The binder covers a patch of helix, strand and loop on a LIM zinc-binding domain-containing protein from Pseudoalteromonas rubra, where aromatic rings lie among charged side chains. All structures and binding changes here come from computation, and none is measured.

Target: MLDEKVMIHGQEWLYSDIEKEVSWCKALVWDYQQYLKENDHEHCVICYWTIFKTHDVVSGFAYSANGHWICQECFDYFIK

Starting binder: VIYYIKLIKKRKNKVNLSEEEKKIVEKILKLAKEYAEENGEEAEFEEDEEGLREFKEELAKFAYDKYDENKSQEIIKVLLRLLN

Predicted starting complex, target first:
């Protein structure tokens, strides 16, 4: 299944389009954390989902490594 | 930036794209040119894997400044297809 499709945050992605990002992320060690910076944000390295300080777990908590972030959905699907 | 603009132009002719995706490539090229105009010398990226990753990230963030999440992700999907 070389052109596998994945659903991320309700949108369809082709695995082949994000494979480099996934491989890059697998080389790092990720820690689950709340995003804490006020009036700032980050984006998931894989799907670019917005991560910011909020009570909503989907956007307010994610995995971080060396200043980079990936959303929970991408971590669970590709890295875990 | 200029290196990656040239790379996008080269890749758009080699990658299978729908008509709608071709319109998105034009948006990507416009975004890259605007990024370079706004950032000047800070718009330089190395021509290696790290520079490619940084370019994708910066252009994606720039798209989010101009478009909503759905449109930005649509743009980013095509950007990644072109460069990955």
């Amino acid at each position: 299944m070389l052109d596998e499709k994945v659903m991320i945050h309700g949108q369809e992605w082709l695995y082949s389009d994000i494979e480099k990002e996934v491989s890059w992320c697998k080389a790092l060690v990720w820690d689950y954390q709340q995003y804490l910076k006020e009036n700032d944000h980050e984006h998931c390295v894989i799907c670019y989902w917005t991560i910011f300080k909020t009570h909503d777990v989907v956007s307010g908590f994610a995995y971080s490594a060396n200043g980079h972030w990936i959303c929970q959905e991408c971590f669970d699907y590709f890295i875990k | 930036v200029i290196y990656y603009i040239k790379l996008i132009k080269k890749r758009k002719n080699k990658v299978n794209l729908s008509e709608e995706e071709k319109k998105i490539v034009e948006k990507i090229l416009k975004l890259a040119k605007e990024y370079a105009e706004e950032n000047g010398e800070e718009a330089e990226f190395e021509e290696d894997e790290e520079g490619l990753r940084e370019f994708k990230e910066e252009l994606a963030k720039f798209a989010y400044d101009k478009y909503d999440e759905n449109k930005s992700q649509e743009i980013i999907k095509v950007l990644l297809r072109l460069l990955n």

This 84-residue minibinder meets the target through helix 3 (including positions 49 to 64), helix 4 (including 69 to 81) and the terminal loop residue N84. Each round edits the reference, the best design so far. Edited residues are the binder's, and the partners they touch are the target's.

## Round 1

R53 rests against W24, and E57 sits near the like-charged E42. How does the R53E, E57Q variant compare with the reference in predicted affinity?

Prediction: It falls short. Q57 only grazes V45 and Y48, while E53 gives up the W24 contact and lies near E21, probably trading one repulsion for another.

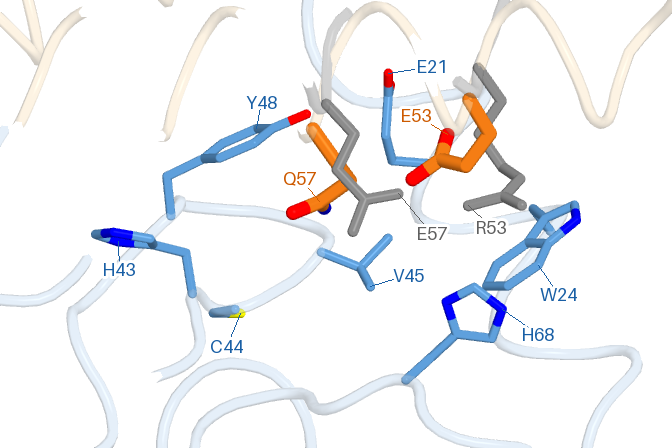
R53E and E57Q near target E21, W24 and Y48, with old side chains gray, new ones orange and target residues blue. Dashes in these pictures mark polar contacts in a single prediction; the text goes by what most predictions agree on, which may be fewer bonds.

## Round 2

E57 lies near E42, and L80 leans on E21. In which direction do E57L and L80M shift predicted affinity?

Prediction: Upward; this variant becomes the reference. L57 packs against Y48, and M80 reaches both E21 and Y48. Burying that ring and removing a repulsion probably help, though the edits cannot be credited separately.

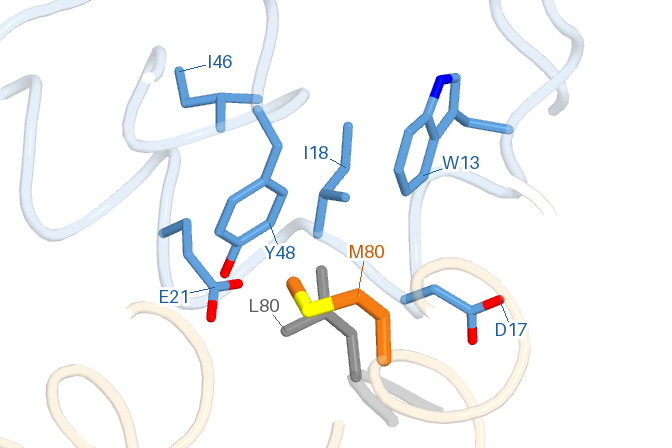
L80M among target W13, E21 and Y48.

## Round 3

L57 and M80 both contact Y48, and M80 also meets E21. Do L57T and M80V reduce predicted affinity?

Prediction: Yes, it seems to decrease. T57 scarcely reaches Y48, and V80 touches W13, D17 and Y48 but leaves E21. Short, branched side chains may fill this space less well.

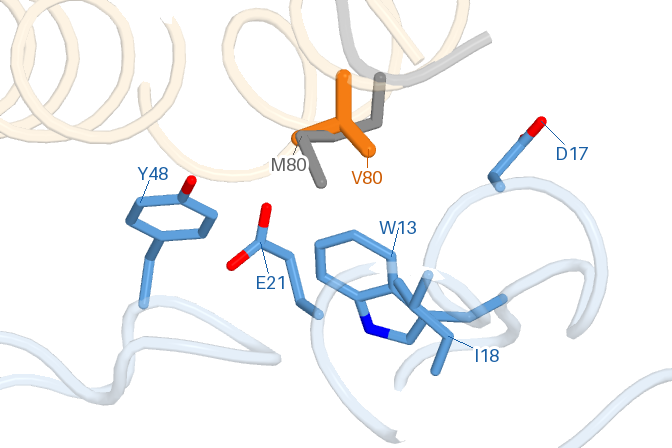
M80V with target W13, D17, E21 and Y48.

## Round 4

A60 sits against Y48, and Y64 against H43. How does modelled binding shift, if at all, with A60W and Y64Q?

Prediction: It shifts sharply downward. No reliable pose emerges, so the new contacts are unknown. Tryptophan may be too large for alanine's space, and glutamine lacks tyrosine's flat packing surface.

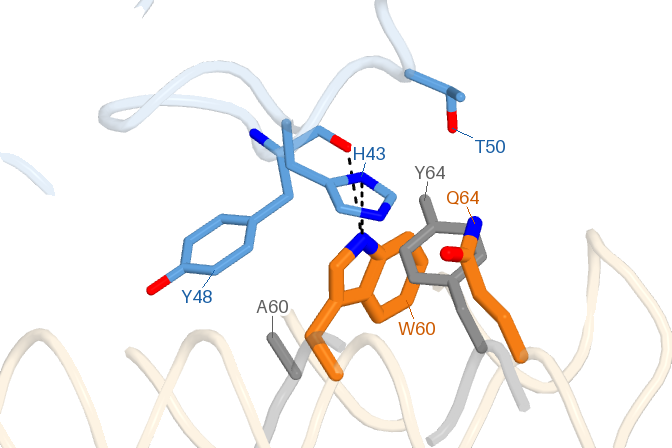
A60W and Y64Q near target H43, Y48 and T50.

## Round 5

R53 lies on W24, and R81 forms a salt bridge with D17. Is the R53K, R81Q variant a stronger predicted binder?

Prediction: No, much weaker. K53 still meets W24 and Q81 still meets D17, but neutral glutamine cannot keep the salt bridge, the likeliest cost.

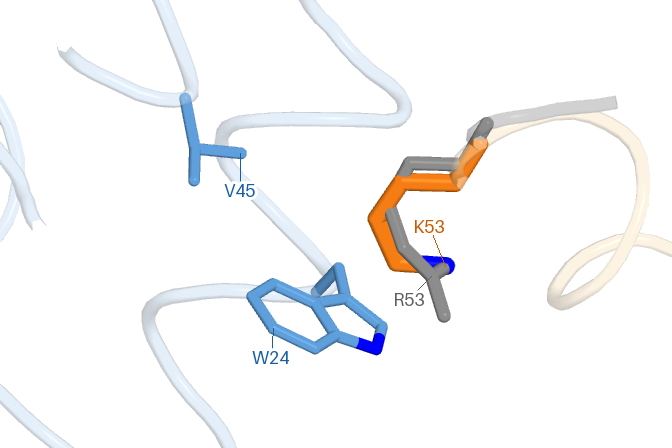
R53K beside target W24 and V45.

## Round 6

K56 pairs with E21, L57 contacts Y48, and R81 pairs with D17. Is the K56R, L57K, R81L variant predicted to bind at least as well as the reference?

Prediction: No, it falls short. R56 keeps its salt bridge, but K57 only brushes E42 and Y48, and L81 hardly reaches D17. Lost packing and lost charge pairing could both contribute.

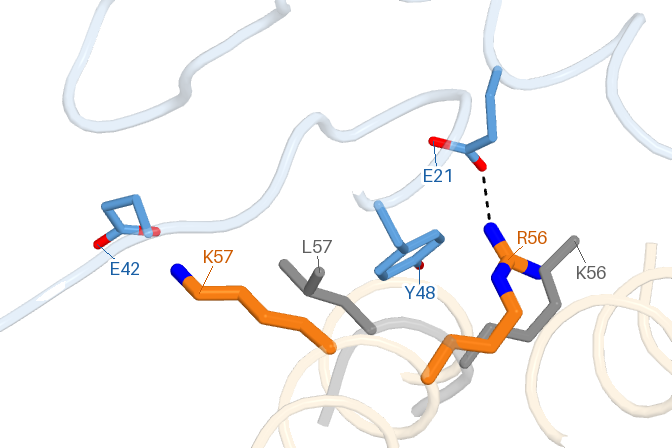
K56R and L57K with target E21, E42 and Y48.

## Round 7

E69 grazes W49, while N84 hydrogen-bonds to D17 and has a backbone hydrogen bond with K20. How does the E69W, N84S variant compare in predicted affinity?

Prediction: It matches the reference closely and is not kept. W69 settles against Q11 and W49, while S84 touches D17 without either hydrogen bond. The changes may cancel, or both may matter little.

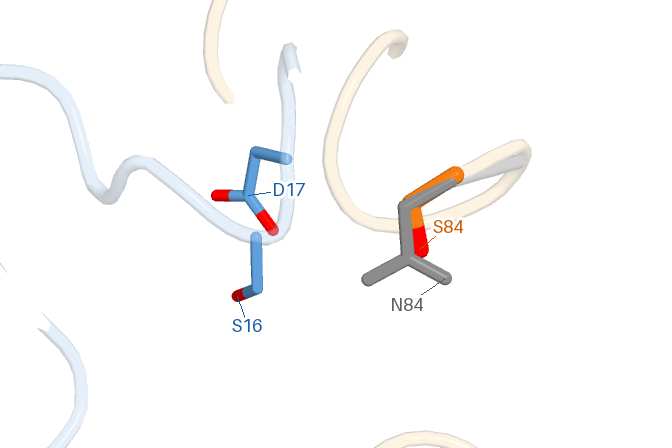
N84S beside target S16 and D17.

## Round 8

L52 skims K20, and M80 packs against E21 and Y48. Which way do L52Y and M80K move predicted affinity?

Prediction: Downward. Y52 finds no stable partner. K80 touches D17 and hydrogen-bonds to the backbone of V45 and I46, which probably cannot repay burying a charge and losing methionine's packing.

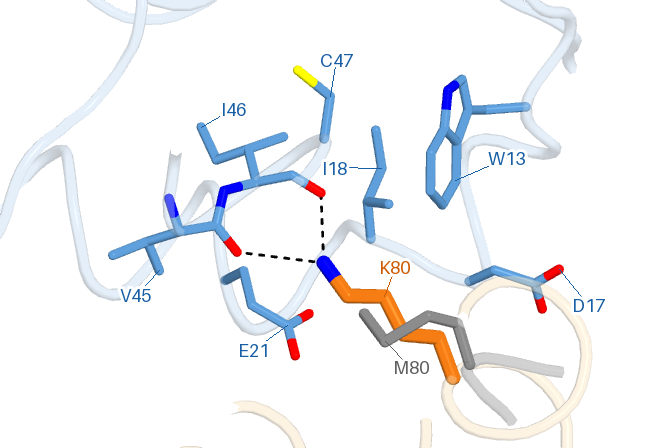
M80K with target D17, V45 and I46.

## Round 9

K61 forms a salt bridge with E42 and touches H43, and R81 pairs with D17. Do K61E and R81I reduce predicted affinity?

Prediction: Yes, it seems to fall steeply. E61 hydrogen-bonds to H41 and H43, and I81 barely reaches D17. The salt bridges are gone, suggesting that these acidic spots prefer positive partners.

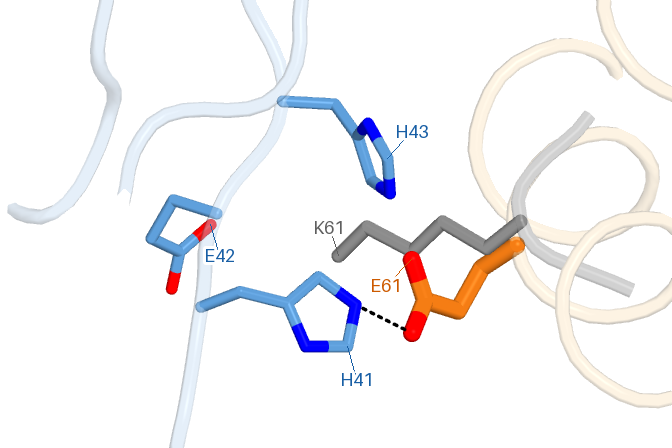
K61E beside target H41, E42 and H43.

## Round 10

E54 has no steady partner, and Q73 only grazes Q11. What do E54N and Q73M do to modelled binding?

Prediction: It shifts upward, giving a new reference. N54 also lacks a partner, but M73 lies against Q11 and W13. Added nonpolar packing may help, as may removing a negative charge from a helix facing an acidic surface.

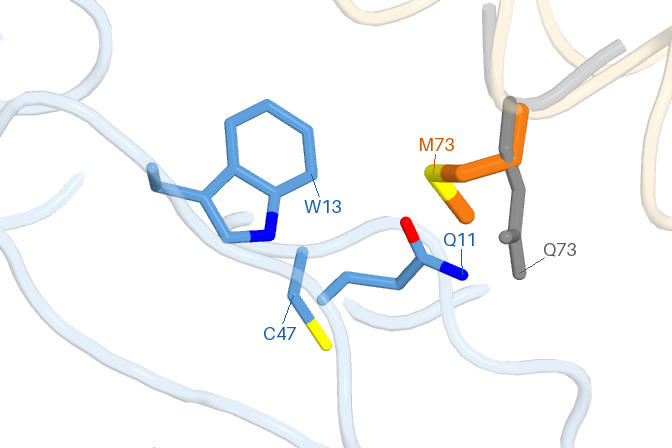
Q73M with target Q11, W13 and C47.

## Round 11

L57 contacts Y48, Y64 contacts H43, and R81 pairs with D17. Is the L57V, Y64T, R81K variant a stronger predicted binder?

Prediction: No, weaker. V57 still meets Y48, T64 touches H41 and hydrogen-bonds to H43, and K81 keeps the salt bridge. Elsewhere, binder M73 leaves W13 and binder M80 leaves E21, so smaller side chains may loosen the overall fit.

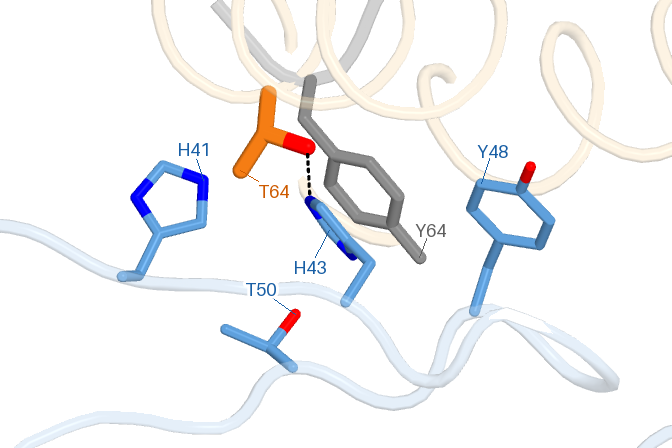
Y64T near target H41, H43 and T50.

## Round 12

R81 forms a salt bridge with D17, and N84 hydrogen-bonds to it. Does the R81H, N84W variant at least equal the reference in predicted affinity?

Prediction: No, it falls far short, and its placement is uncertain. Histidine is short and mostly uncharged, a likely poor partner for D17, and tryptophan may crowd the site.

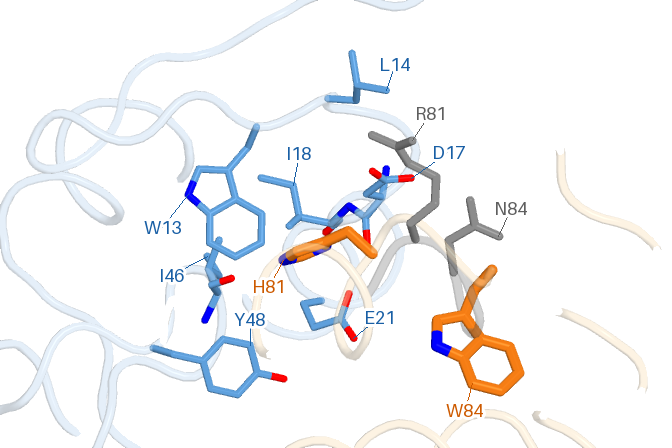
R81H and N84W laid onto the earlier design's pose, near target W13, D17 and E21.

## Round 13

R53 rests on W24, and Y64 on H43. How does the R53N, Y64V variant compare in predicted affinity?

Prediction: It falls well below the reference. Without a trustworthy pose, contacts cannot explain why, though both edits may remove surface that covers a target ring.

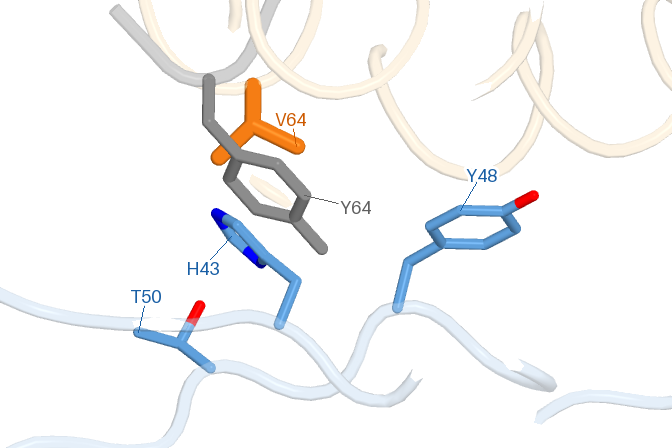
Y64V near target H43, Y48 and T50.

## Round 14

Y64 contacts H43, E69 skims W49, and R81 pairs with D17. In which direction do Y64R, E69L and R81S shift predicted affinity?

Prediction: Steeply downward, and the binder docks differently. R64 pairs with E21 beside the like-charged K20, L69 meets K20 and W24, and S81 grazes H41. Losing the H43 and D17 contacts may unseat the original pose.

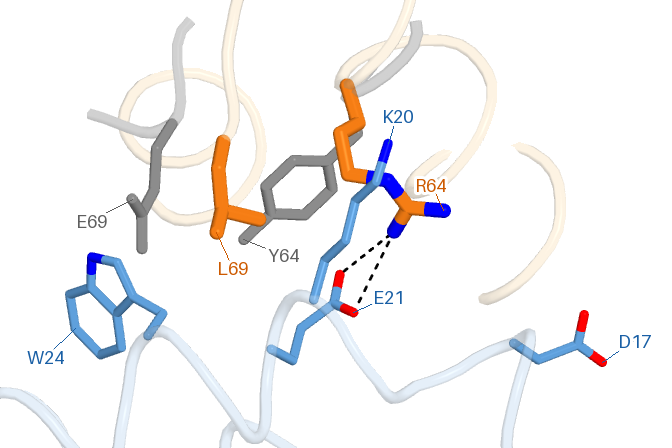
Y64R and E69L near target K20, E21 and W24, with the old binder laid onto the new pose.

## Round 15

E49 forms a salt bridge with K20, and Y64 lies on H43. Do E49R and Y64L reduce predicted affinity?

Prediction: Yes, it seems to drop greatly. R49 puts a positive charge against K20, probably turning attraction into repulsion. L64 still touches H43, but may fit less well than a ring.

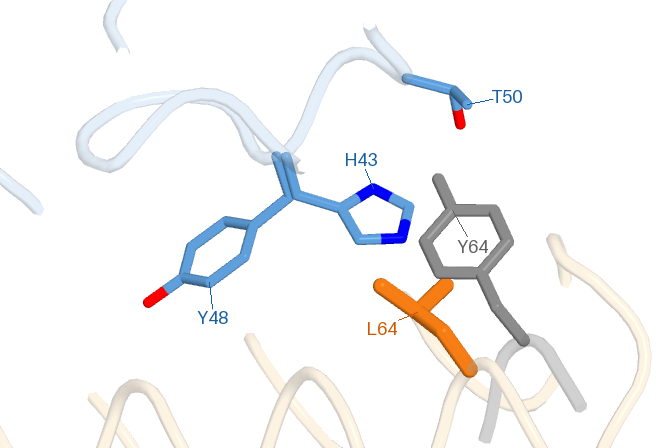
Y64L near target H43, Y48 and T50.

## Round 16

F62 makes no lasting target contact, and I76 packs against Y48. How does modelled binding respond to F62Y and I76A?

Prediction: It shifts upward, and both edits are kept. Y62 stays off the target, and A76 still meets Y48. Binder L57 gains V45, while binder R53 and K61 gain salt bridges with E21 and D40. Alanine may let the helices settle closer.

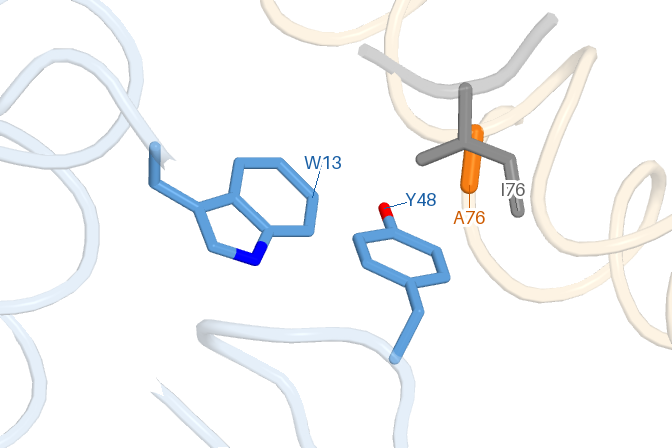
I76A beside target W13 and Y48.

## Round 17

N39, in helix 2, and K71 have no steady target partners, while R53 touches W24 and pairs with E21. Is the N39Y, R53V, K71L variant a stronger predicted binder?

Prediction: Yes, stronger, and it becomes the reference. Y39 and L71 remain off the target, and V53 keeps only W24. Binder E49 and E50 now reach W24 too, and binder N54 hydrogen-bonds to H68. Compact, nonpolar valine may make room for this, though the other edits could act indirectly.

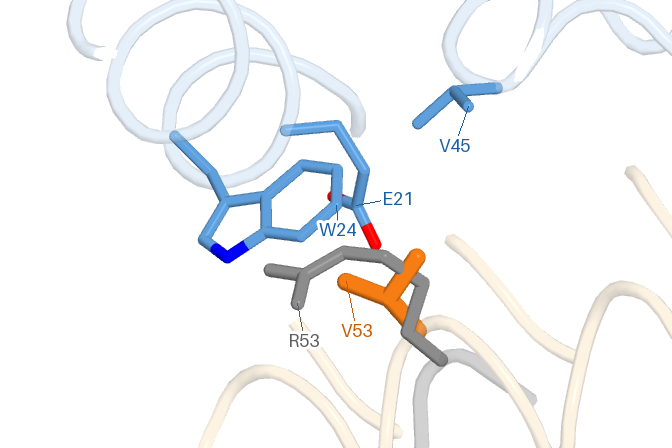
R53V with target E21, W24 and V45.

## Round 18

K56 pairs with E21, and A76 sits against Y48. Is the K56R, A76I variant predicted to hold level with the reference or better?

Prediction: No, it falls far short. Both positions keep their partners, but binder K61 loses its hydrogen bond to the H41 backbone, and binder Y64 leaves H41 and T50. Extra bulk at either edited site may tilt helix 3 away.

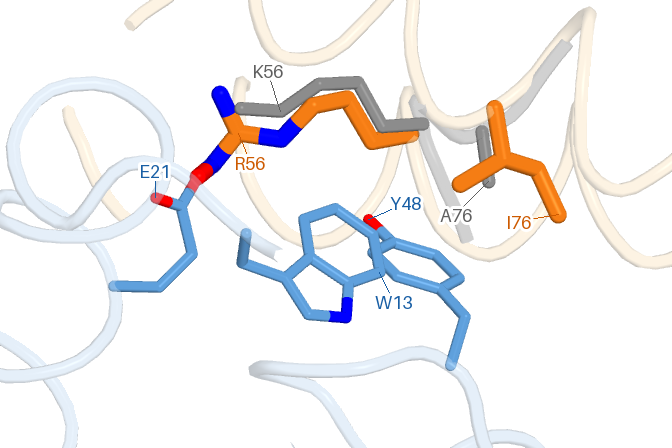
K56R and A76I with target W13, E21 and Y48.

## Round 19

E49 lies against W24, and A76 against Y48. How does the E49V, A76P variant compare in predicted affinity?

Prediction: It trails the reference by a wide margin. V49 and P76 keep those partners, but binder M73 leaves Y48. Proline probably distorts helix 4, and valine removes a negative charge near K20.

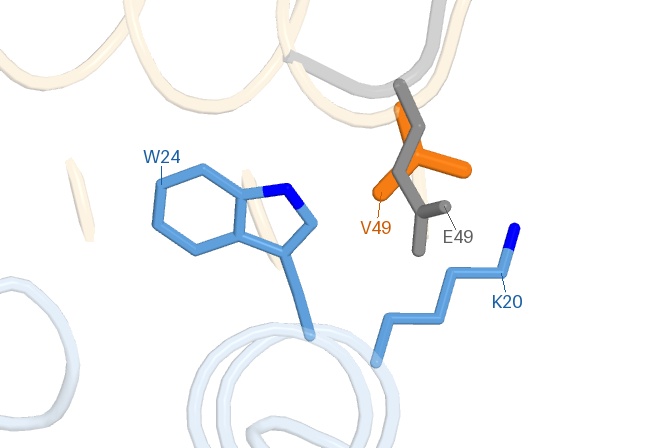
E49V beside target K20 and W24.

## The final design

The best design comes from round 17 and is predicted to bind far better than the start. It carries N39Y, R53V, E54N, E57L, F62Y, K71L, Q73M, I76A and L80M.

Final binder: VIYYIKLIKKRKNKVNLSEEEKKIVEKILKLAKEYAEEYGEEAEFEEDEEGLVNFKLELAKYAYDKYDENLSMEIAKVLMRLLN

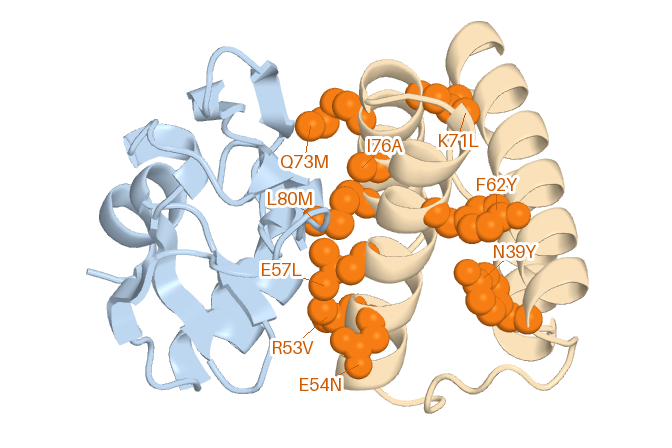
The final complex, with the target pale blue, the binder pale orange and side chains that differ from the start as orange spheres.

## What the target wants

The predictions favor nonpolar packing around target Y48: leucine at binder position 57, methionine at 73 and 80, and small alanines at 60 and 76. They favor compact valine at 53 against target W24, with binder E49 and E50 alongside, and tyrosine at 64 against target H41, H43 and T50.

The target's acids suit positive partners: binder K56 for E21, K61 for D40 and E42, and R81 for D17. Every variant replacing binder Y64 or R81 fares worse, even with lysine at 81.

The predictions disfavor like charges facing each other, bulk at 60 or 76, proline within helix 4, and shorter or charged residues at 57 and 80. Because every round combines edits, each single-position preference remains an inference.